# Editing a nanobody against a Streptomyces anti-sigma factor antagonist

The target was an anti-sigma factor antagonist from an unclassified Streptomyces.

Target sequence: MAKKETKGTDQAVQAGLLSVVTTVDAGIRVVSPTGEIDQQTSEPLRQALDATAPPGPRVVADMSGVSFMDSTGINILIAAHRDLAEAGGWLRLAAPTGPVLHTIRLVGIDTVIDCHDTLRQALNT

Starting nanobody, numbered sequentially along its chain: EVQLVESGGGVVQPGGSLRLSCVASRIKVSETGTAWYRQTPGNQRDWLATILLLGMKFYADSVKGRFTVSRDNAKNTVYLQMNSLRPEDTALYYCRDSLYDYWGQGTLVTVSS

Predicted complex (target, then binder):
Amino acid sequence: MAKKETKGTDQAVQAGLLSVVTTVDAGIRVVSPTGEIDQQTSEPLRQALDATAPPGPRVVADMSGVSFMDSTGINILIAAHRDLAEAGGWLRLAAPTGPVLHTIRLVGIDTVIDCHDTLRQALNT
Amino acid sequence: EVQLVESGGGVVQPGGSLRLSCVASRIKVSETGTAWYRQTPGNQRDWLATILLLGMKFYADSVKGRFTVSRDNAKNTVYLQMNSLRPEDTALYYCRDSLYDYWGQGTLVTVSS
């Protein structure tokens, strides 16, 4: 597993890193984390979901790249849901899979935060 | 295999109170989320309240401030305390586990003057 090892490139992959990309689709902020969400990795996600960030408080979190999420991730999504709703917007989740989908259902998050099978569905609802 | 049994429904006057129970078997209420819904004939089930696995609680706007969801792990039971009941609260009330989509049989609440 990658730590400081490299395999034919200078780009070492550090396990457990979270990368967050934010794009905008018709005034909707699309926040796309990739990797694992836990206490050590979560700050970029928290910042990307900030209710005061441009262009406004309508946000889709594209979960398709998330391979693991613990209670820290759950709490971030809950806080974002509340903050965005209070700002007049909303949070929707798109495309969680594998253990992340199981966690979302086990906790009950999908009864509270709209969760869609695809990014397209979350954007067009 | 999983069973959810709702009880505590009945007839009550407007402004009254009822406490519904959802007793689970073959699943522990401490290990999943539980949600309450209600349904009138010919309509979809309306979500009312959720208690998440971790204990946080959420409510639909129509019941916020009047209904409280809670959980007693020792009795493997989730409750819905319903206060300030109105005629429009008349419905069949269901609980649902959040993981497996099991539903109870429902318990009828009638609010009539």
């Amino acid at each position: 597993m990658a730590k400081k090892e490299t395999k034919g490139t200078d780009q070492a992959v550090q396990a457990g890193l979270l990368s967050v990309v934010t794009t905008v689709d018709a005034g909707i902020r699309v926040v796309s984390p990739t990797g694992e969400i836990d206490q050590q990795t979560s700050e970029p996600l928290r910042q990307a979901l900030d209710a005061t960030a441009p262009p406004g408080p309508r946000v889709v979190a594209d979960m398709s790249g998330v391979s693991f999420m613990d209670s820290t991730g759950i709490n971030i999504l809950i806080a974002a849901h509340r903050d965005l709703a209070e700002a007049g917007g909303w949070l929707r989740l798109a495309a969680p899979t594998g253990p992340v989908l199981h966690t979302i259902r086990l906790v009950g998050i999908d009864t509270v935060i709209d969760c869609h099978d695809t990014l397209r569905q979350a954007l067009n609802t | 295999e999983v069973q959810l049994v709702e009880s505590g429904g009945g007839v009550v006057q407007p402004g009254g109170s009822l406490r519904l129970s959802c007793v689970a078997s073959r699943i522990k209420v401490s290990e999943t989320g539980t949600a309450w819904y209600r349904q009138t004939p010919g309509n979809q089930r309306d979500w009312l309240a959720t208690i998440l696995l971790l204990g946080m609680k959420f409510y639909a706007d129509s019941v916020k401030g009047r209904f409280t969801v809670s959980r007693d792990n020792a009795k493997n039971t989730v409750y819905l305390q319903m206060n300030s009941l109105r005629p429009e609260d008349t419905a069949l009330y269901y609980c649902r586990d959040s993981l497996y989509d099991y539903w109870g049989q429902g318990t009828l609440v009638t609010v009539s003057s």

Every structure and binding effect described here was computed, not measured.

## Aspartate in place of Phe58

Phe58, in the binder's CDR2 loop, lay against the target's Ile78, Arg82 and Val112. Binding was evaluated with aspartate here and predicted to suffer badly. No reliable pose emerged, perhaps because a small, charged side chain could not cover this largely nonpolar patch.

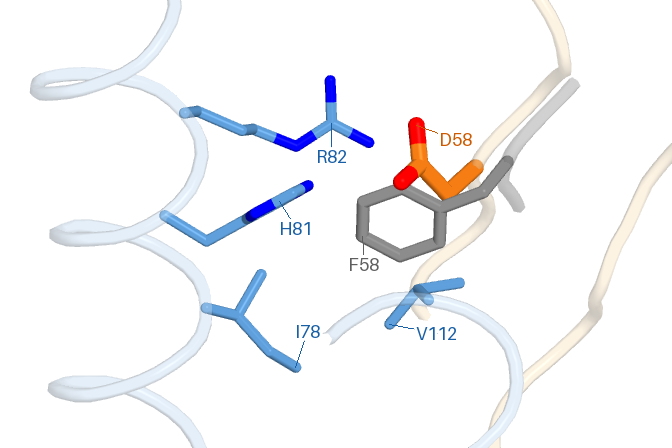
Aspartate in place of Phe58 near target Ile78, Arg82 and Val112, with the old side chain gray, the new orange and target residues blue. These views use one predicted model apiece and draw its polar contacts as dashes; the text goes by what most predictions agree on, which may be fewer bonds.

## Alanine in place of Ser98

Ser98, in the binder's CDR3, hydrogen-bonded to the backbone of target Arg105. With alanine, predicted engagement fell relative to the starting design. The complex was uncertain, but alanine has no hydroxyl to make that bond.

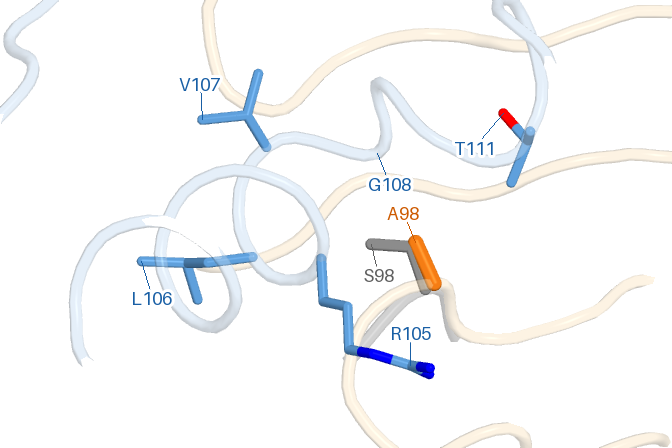
Alanine in place of Ser98, near target Arg105 and Leu106.

## Isoleucine in place of Leu99

The binder's Leu99, also in CDR3, rested on target His102, Arg105 and Leu106. Isoleucine made the modelled binder far less sticky, with no trustworthy placement. The two residues are isomers, so branching closer to the backbone probably spoiled the fit.

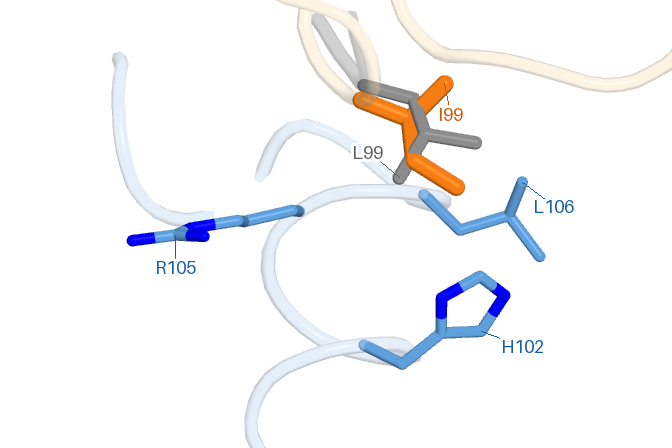
Isoleucine in place of Leu99, near target His102, Arg105 and Leu106.

## Tryptophan in place of Leu99

The next candidate offered those same three target residues a tryptophan, which was predicted to weaken binding greatly. The arrangement was unresolved, though the double ring may have been too broad.

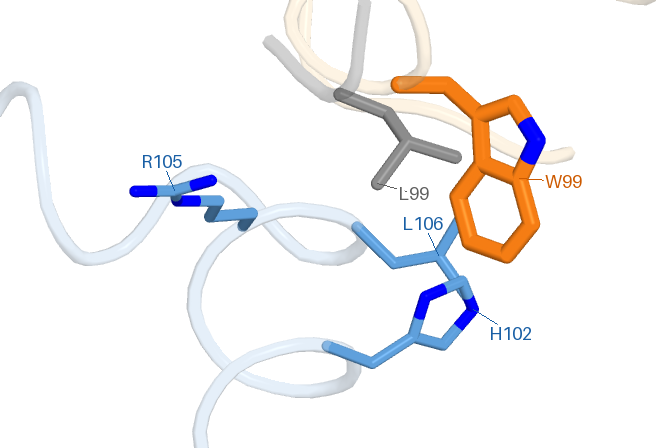
Tryptophan in place of Leu99, overlaid on the earlier pose near target His102, Arg105 and Leu106.

## Alanine in place of Gly33

Gly33, in the binder's CDR1, shared a backbone-to-backbone hydrogen bond with target Leu106. With alanine, recognition was expected to deteriorate sharply. No dependable pose was found, suggesting that this close approach left no room even for a methyl group.

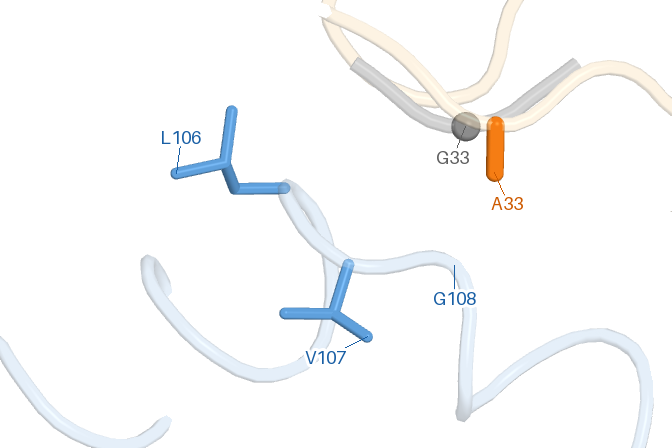
Alanine in place of Gly33, near target Leu106, Val107 and Gly108.

## Aspartate in place of Leu99

Aspartate replaced the binder leucine that touched target His102, Arg105 and Leu106. This hurt predicted binding and left the pose in doubt. Any attraction to the arginine apparently could not repay the lost nonpolar surface.

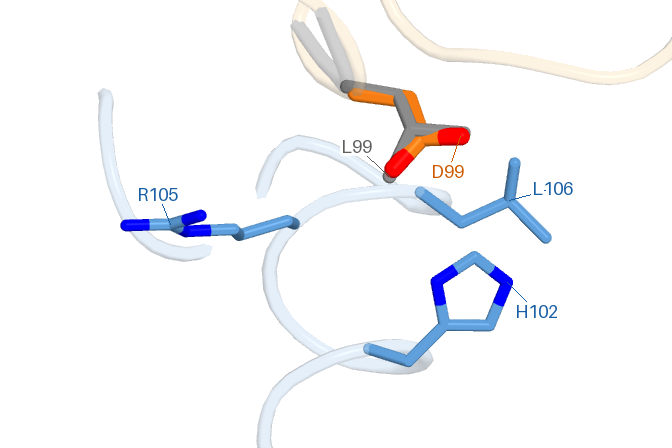
Aspartate in place of Leu99, near target His102, Arg105 and Leu106.

## Isoleucine in place of Ser98

Isoleucine replaced the binder hydroxyl that reached the backbone of target Arg105 with a branched hydrocarbon. Computed engagement dropped steeply, and the binder could not be placed reliably. Crowding may have compounded the loss of the hydrogen bond.

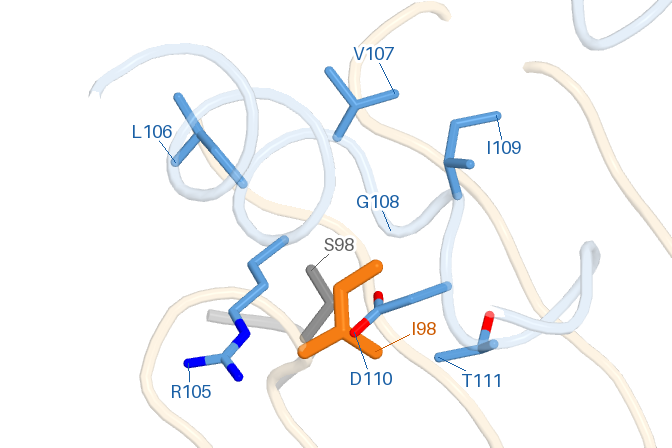
Isoleucine in place of Ser98, overlaid on the earlier pose near target Arg105, Gly108 and Thr111.

## Leucine in place of Phe58

Leucine kept the binder nonpolar opposite target Ile78, Arg82 and Val112, where the phenyl ring had sat. The candidate was predicted to be less sticky, and its pose was unclear. The patch seemed to need the ring's size or flatness as well as its hydrophobicity.

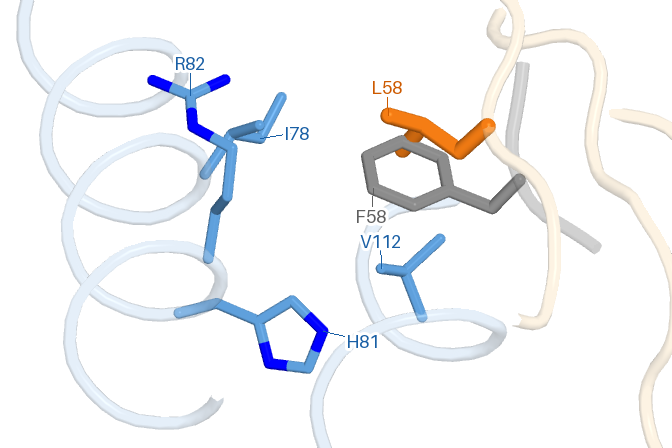
Leucine in place of Phe58, near target Ile78, Arg82 and Val112.

## Aspartate in place of Gly33

This edit added a charged side chain where the binder's backbone met that of target Leu106. It was predicted to weaken binding severely, without a credible complex. As with alanine, lack of space was a likely cause.

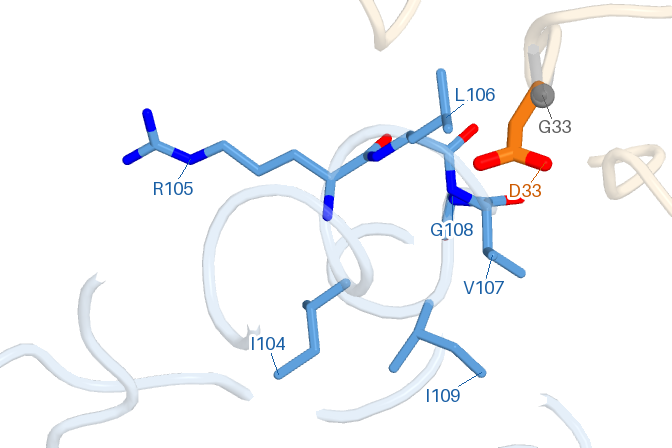
Aspartate in place of Gly33, overlaid on the earlier pose near target Arg105, Leu106 and Val107.

## Glutamate in place of Met56

Met56, in the binder's CDR2, leaned on target Ile78. With glutamate, recognition was expected to improve. The new side chain lay against target Arg82 and formed a salt bridge with it, a charge pairing unavailable to methionine and the probable source of the gain. Glu56 was carried forward in the best design so far.

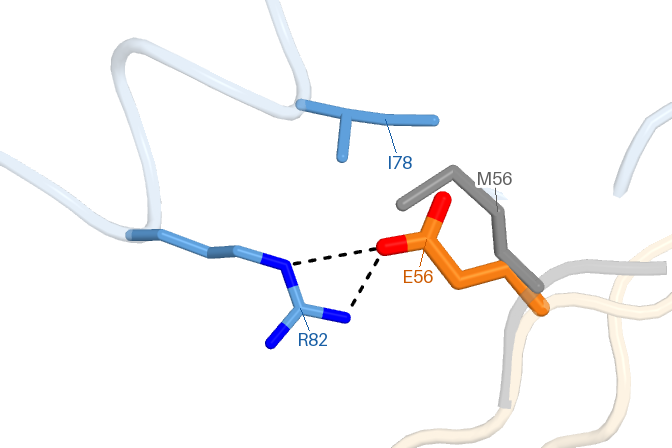
Glutamate in place of Met56, near target Ile78 and Arg82.

## Lysine in place of Leu53

The binder's Leu53, in CDR2, nestled against target Leu106 and Val107 and made a backbone-to-backbone hydrogen bond with the latter. Lysine hurt predicted binding badly and gave no convincing pose. A flexible, charged chain was presumably a poor partner for two hydrocarbon side chains.

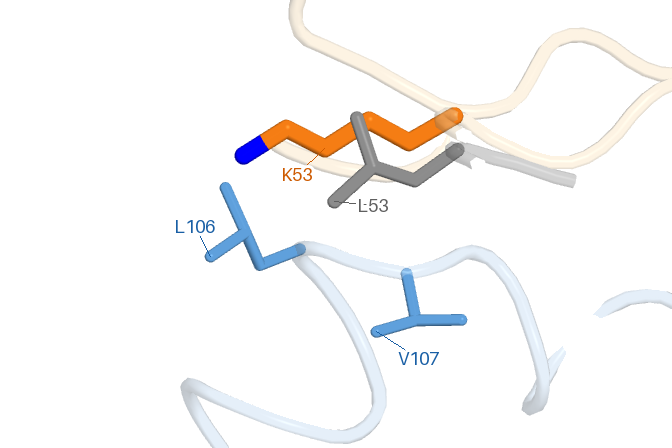
Lysine in place of Leu53, near target Leu106 and Val107.

## Tyrosine in place of Leu99

This candidate put tyrosine where the binder's leucine met target His102, Arg105 and Leu106. Predicted engagement rose relative to the best design so far. Tyrosine kept those contacts and added a hydrogen bond to His102, although the binder's Asp101 lost a salt bridge with target Arg105. A single ring with a polar tip may have fitted where isoleucine, tryptophan and aspartate had not, though those were tried without Glu56. Tyr99 was retained.

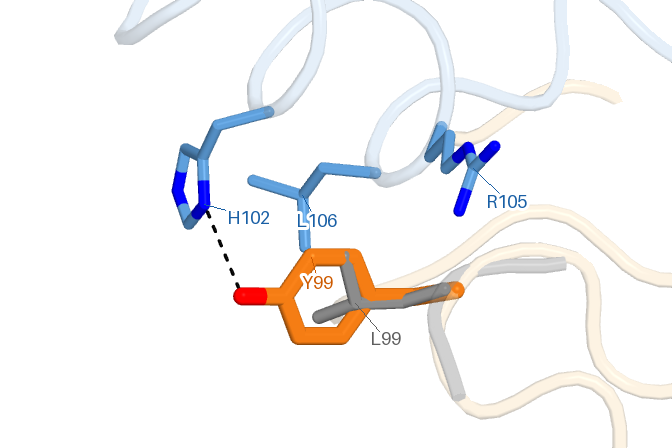
Tyrosine in place of Leu99, near target His102, Arg105 and Leu106.

## Arginine in place of Phe58

The binder's Phe58 now touched target Ile78, His81 and Val112. Arginine rendered the modelled binder much less sticky, with no settled pose. It removed the phenyl ring again, and its positive charge may have been repelled by target Arg82.

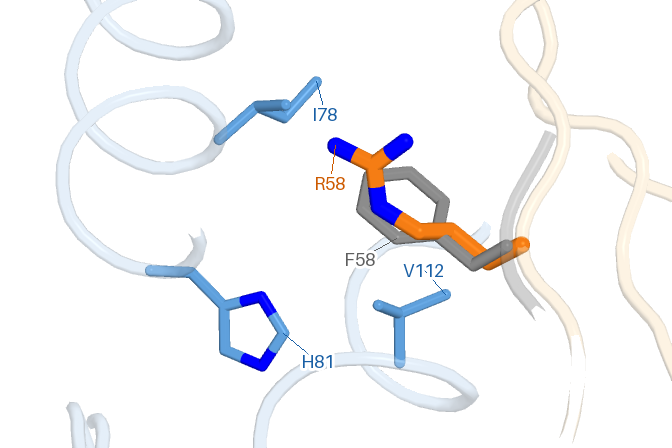
Arginine in place of Phe58, near target Ile78, His81 and Val112.

## Isoleucine in place of Leu53

Isoleucine changed only the branching of the binder residue lying on target Leu106 and Val107. It was predicted to weaken binding greatly, and the complex was uncertain. Together with lysine, this suggested that leucine's particular shape mattered, perhaps by allowing the backbone hydrogen bond.

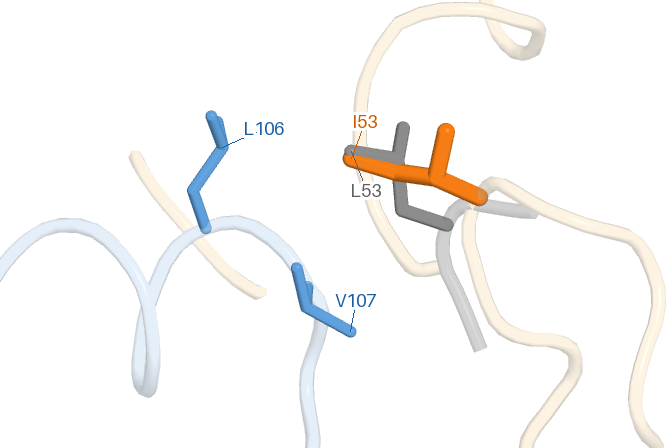
Isoleucine in place of Leu53, near target Leu106 and Val107.

## Serine in place of Thr32

Thr32, in the binder's CDR1, only grazed target Leu106 by this stage. With serine, recognition was expected to deteriorate. Serine brushed Leu106 just as lightly, so the contacts did not explain the decline.

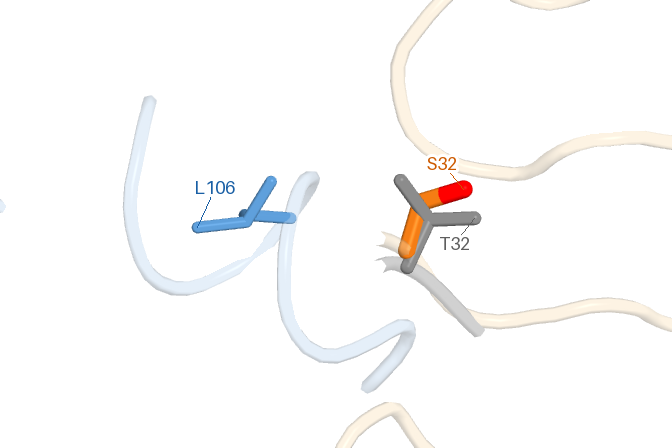
Serine in place of Thr32, near target Leu106.

## Tyrosine in place of Thr32

A much larger side chain was evaluated at the same glancing contact with target Leu106, and it hurt predicted binding. The binder's tyrosine did settle against Leu106, so more contact was not enough. With both replacements faring worse, threonine may have helped shape the loop.

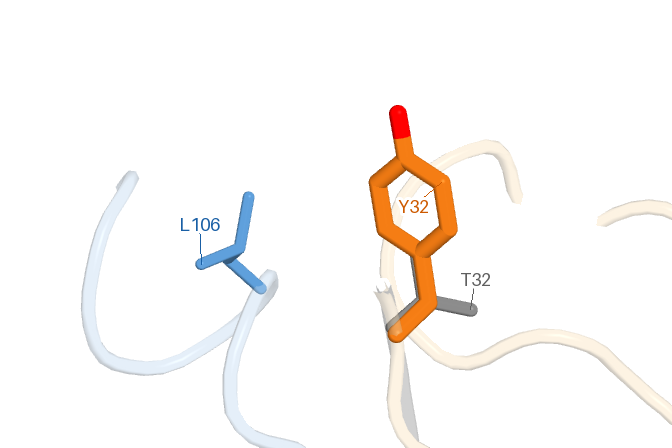
Tyrosine in place of Thr32, near target Leu106.

## Tyrosine in place of Thr50

The binder's Thr50, in CDR2, hydrogen-bonded to target Thr111 and sat against Val112. With tyrosine, computed engagement fell far below that of the best design so far. No reliable pose remained, and the ring probably crowded the site while moving the hydroxyl away from its partner.

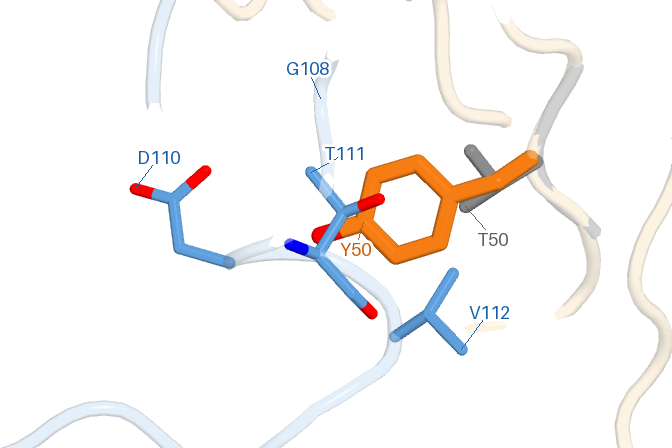
Tyrosine in place of Thr50, overlaid on the earlier pose near target Thr111 and Val112.

## Tryptophan in place of Leu54

Leu54, in the binder's CDR2, made no consistent contact with the target. Tryptophan made the modelled binder far stickier. Its ring reached target Ile74 and Val107, probably covering nonpolar surface that leucine had left unused. The gain came even though the binder's Leu52 lost contact with target Ile78, and its Phe58 with target His81. Trp54 was kept.

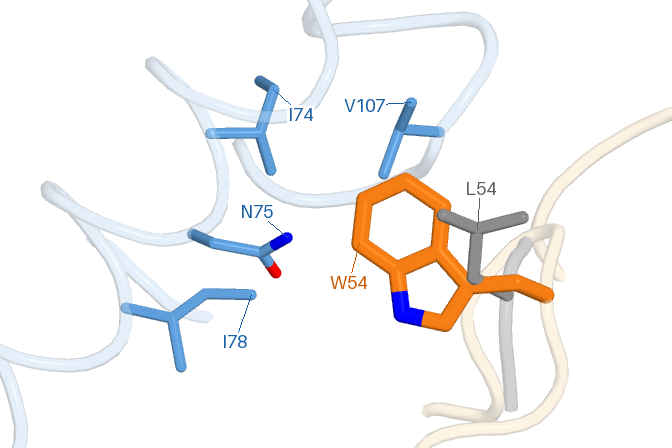
Tryptophan in place of Leu54, near target Ile74, Ile78 and Val107.

## The design with Trp54, Glu56 and Tyr99

The best design overall combined these edits and was predicted, with a confidently modelled interface, to bind far better than the starting nanobody.

Final sequence: EVQLVESGGGVVQPGGSLRLSCVASRIKVSETGTAWYRQTPGNQRDWLATILLWGEKFYADSVKGRFTVSRDNAKNTVYLQMNSLRPEDTALYYCRDSYYDYWGQGTLVTVSS

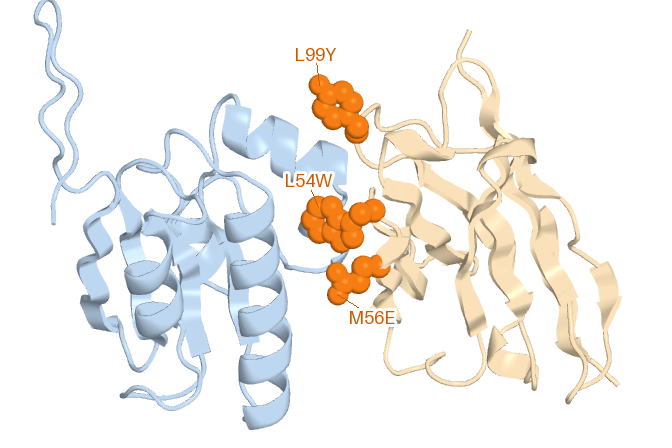
The whole final complex, with the target pale blue, the binder pale orange and the changed side chains as orange spheres.

## What this target wants from a binder

The predictions favored a close fit to the target's mostly helical stretch from His102 to Val112. Binder Gly33 and Leu53 made backbone hydrogen bonds to target Leu106 and Val107, and none of the replacements tried was tolerated. Small hydroxyl side chains suited binder positions 50 and 98, bonding to target Thr111 and the Arg105 backbone. Binder Ala35 and Leu52 added packing but were never varied, while threonine was preferred at 32 despite little contact.

Around that core, the predictions favored aromatic rings at particular binder positions: tryptophan at 54 against target Ile74 and Val107, phenylalanine at 58 against Ile78, Arg82 and Val112, and tyrosine at 99 against His102, Arg105 and Leu106. Tyr99's hydrogen bond was absent from the final model, so its packing appeared the steadier feature. Glutamate at binder position 56 complemented target Arg82.

The predictions argued against a side chain at binder position 33, bulk at 50 or 98, tryptophan at 99, and charge at 53, 58 or 99. Even isoleucine was a poor substitute for leucine at 53 and 99.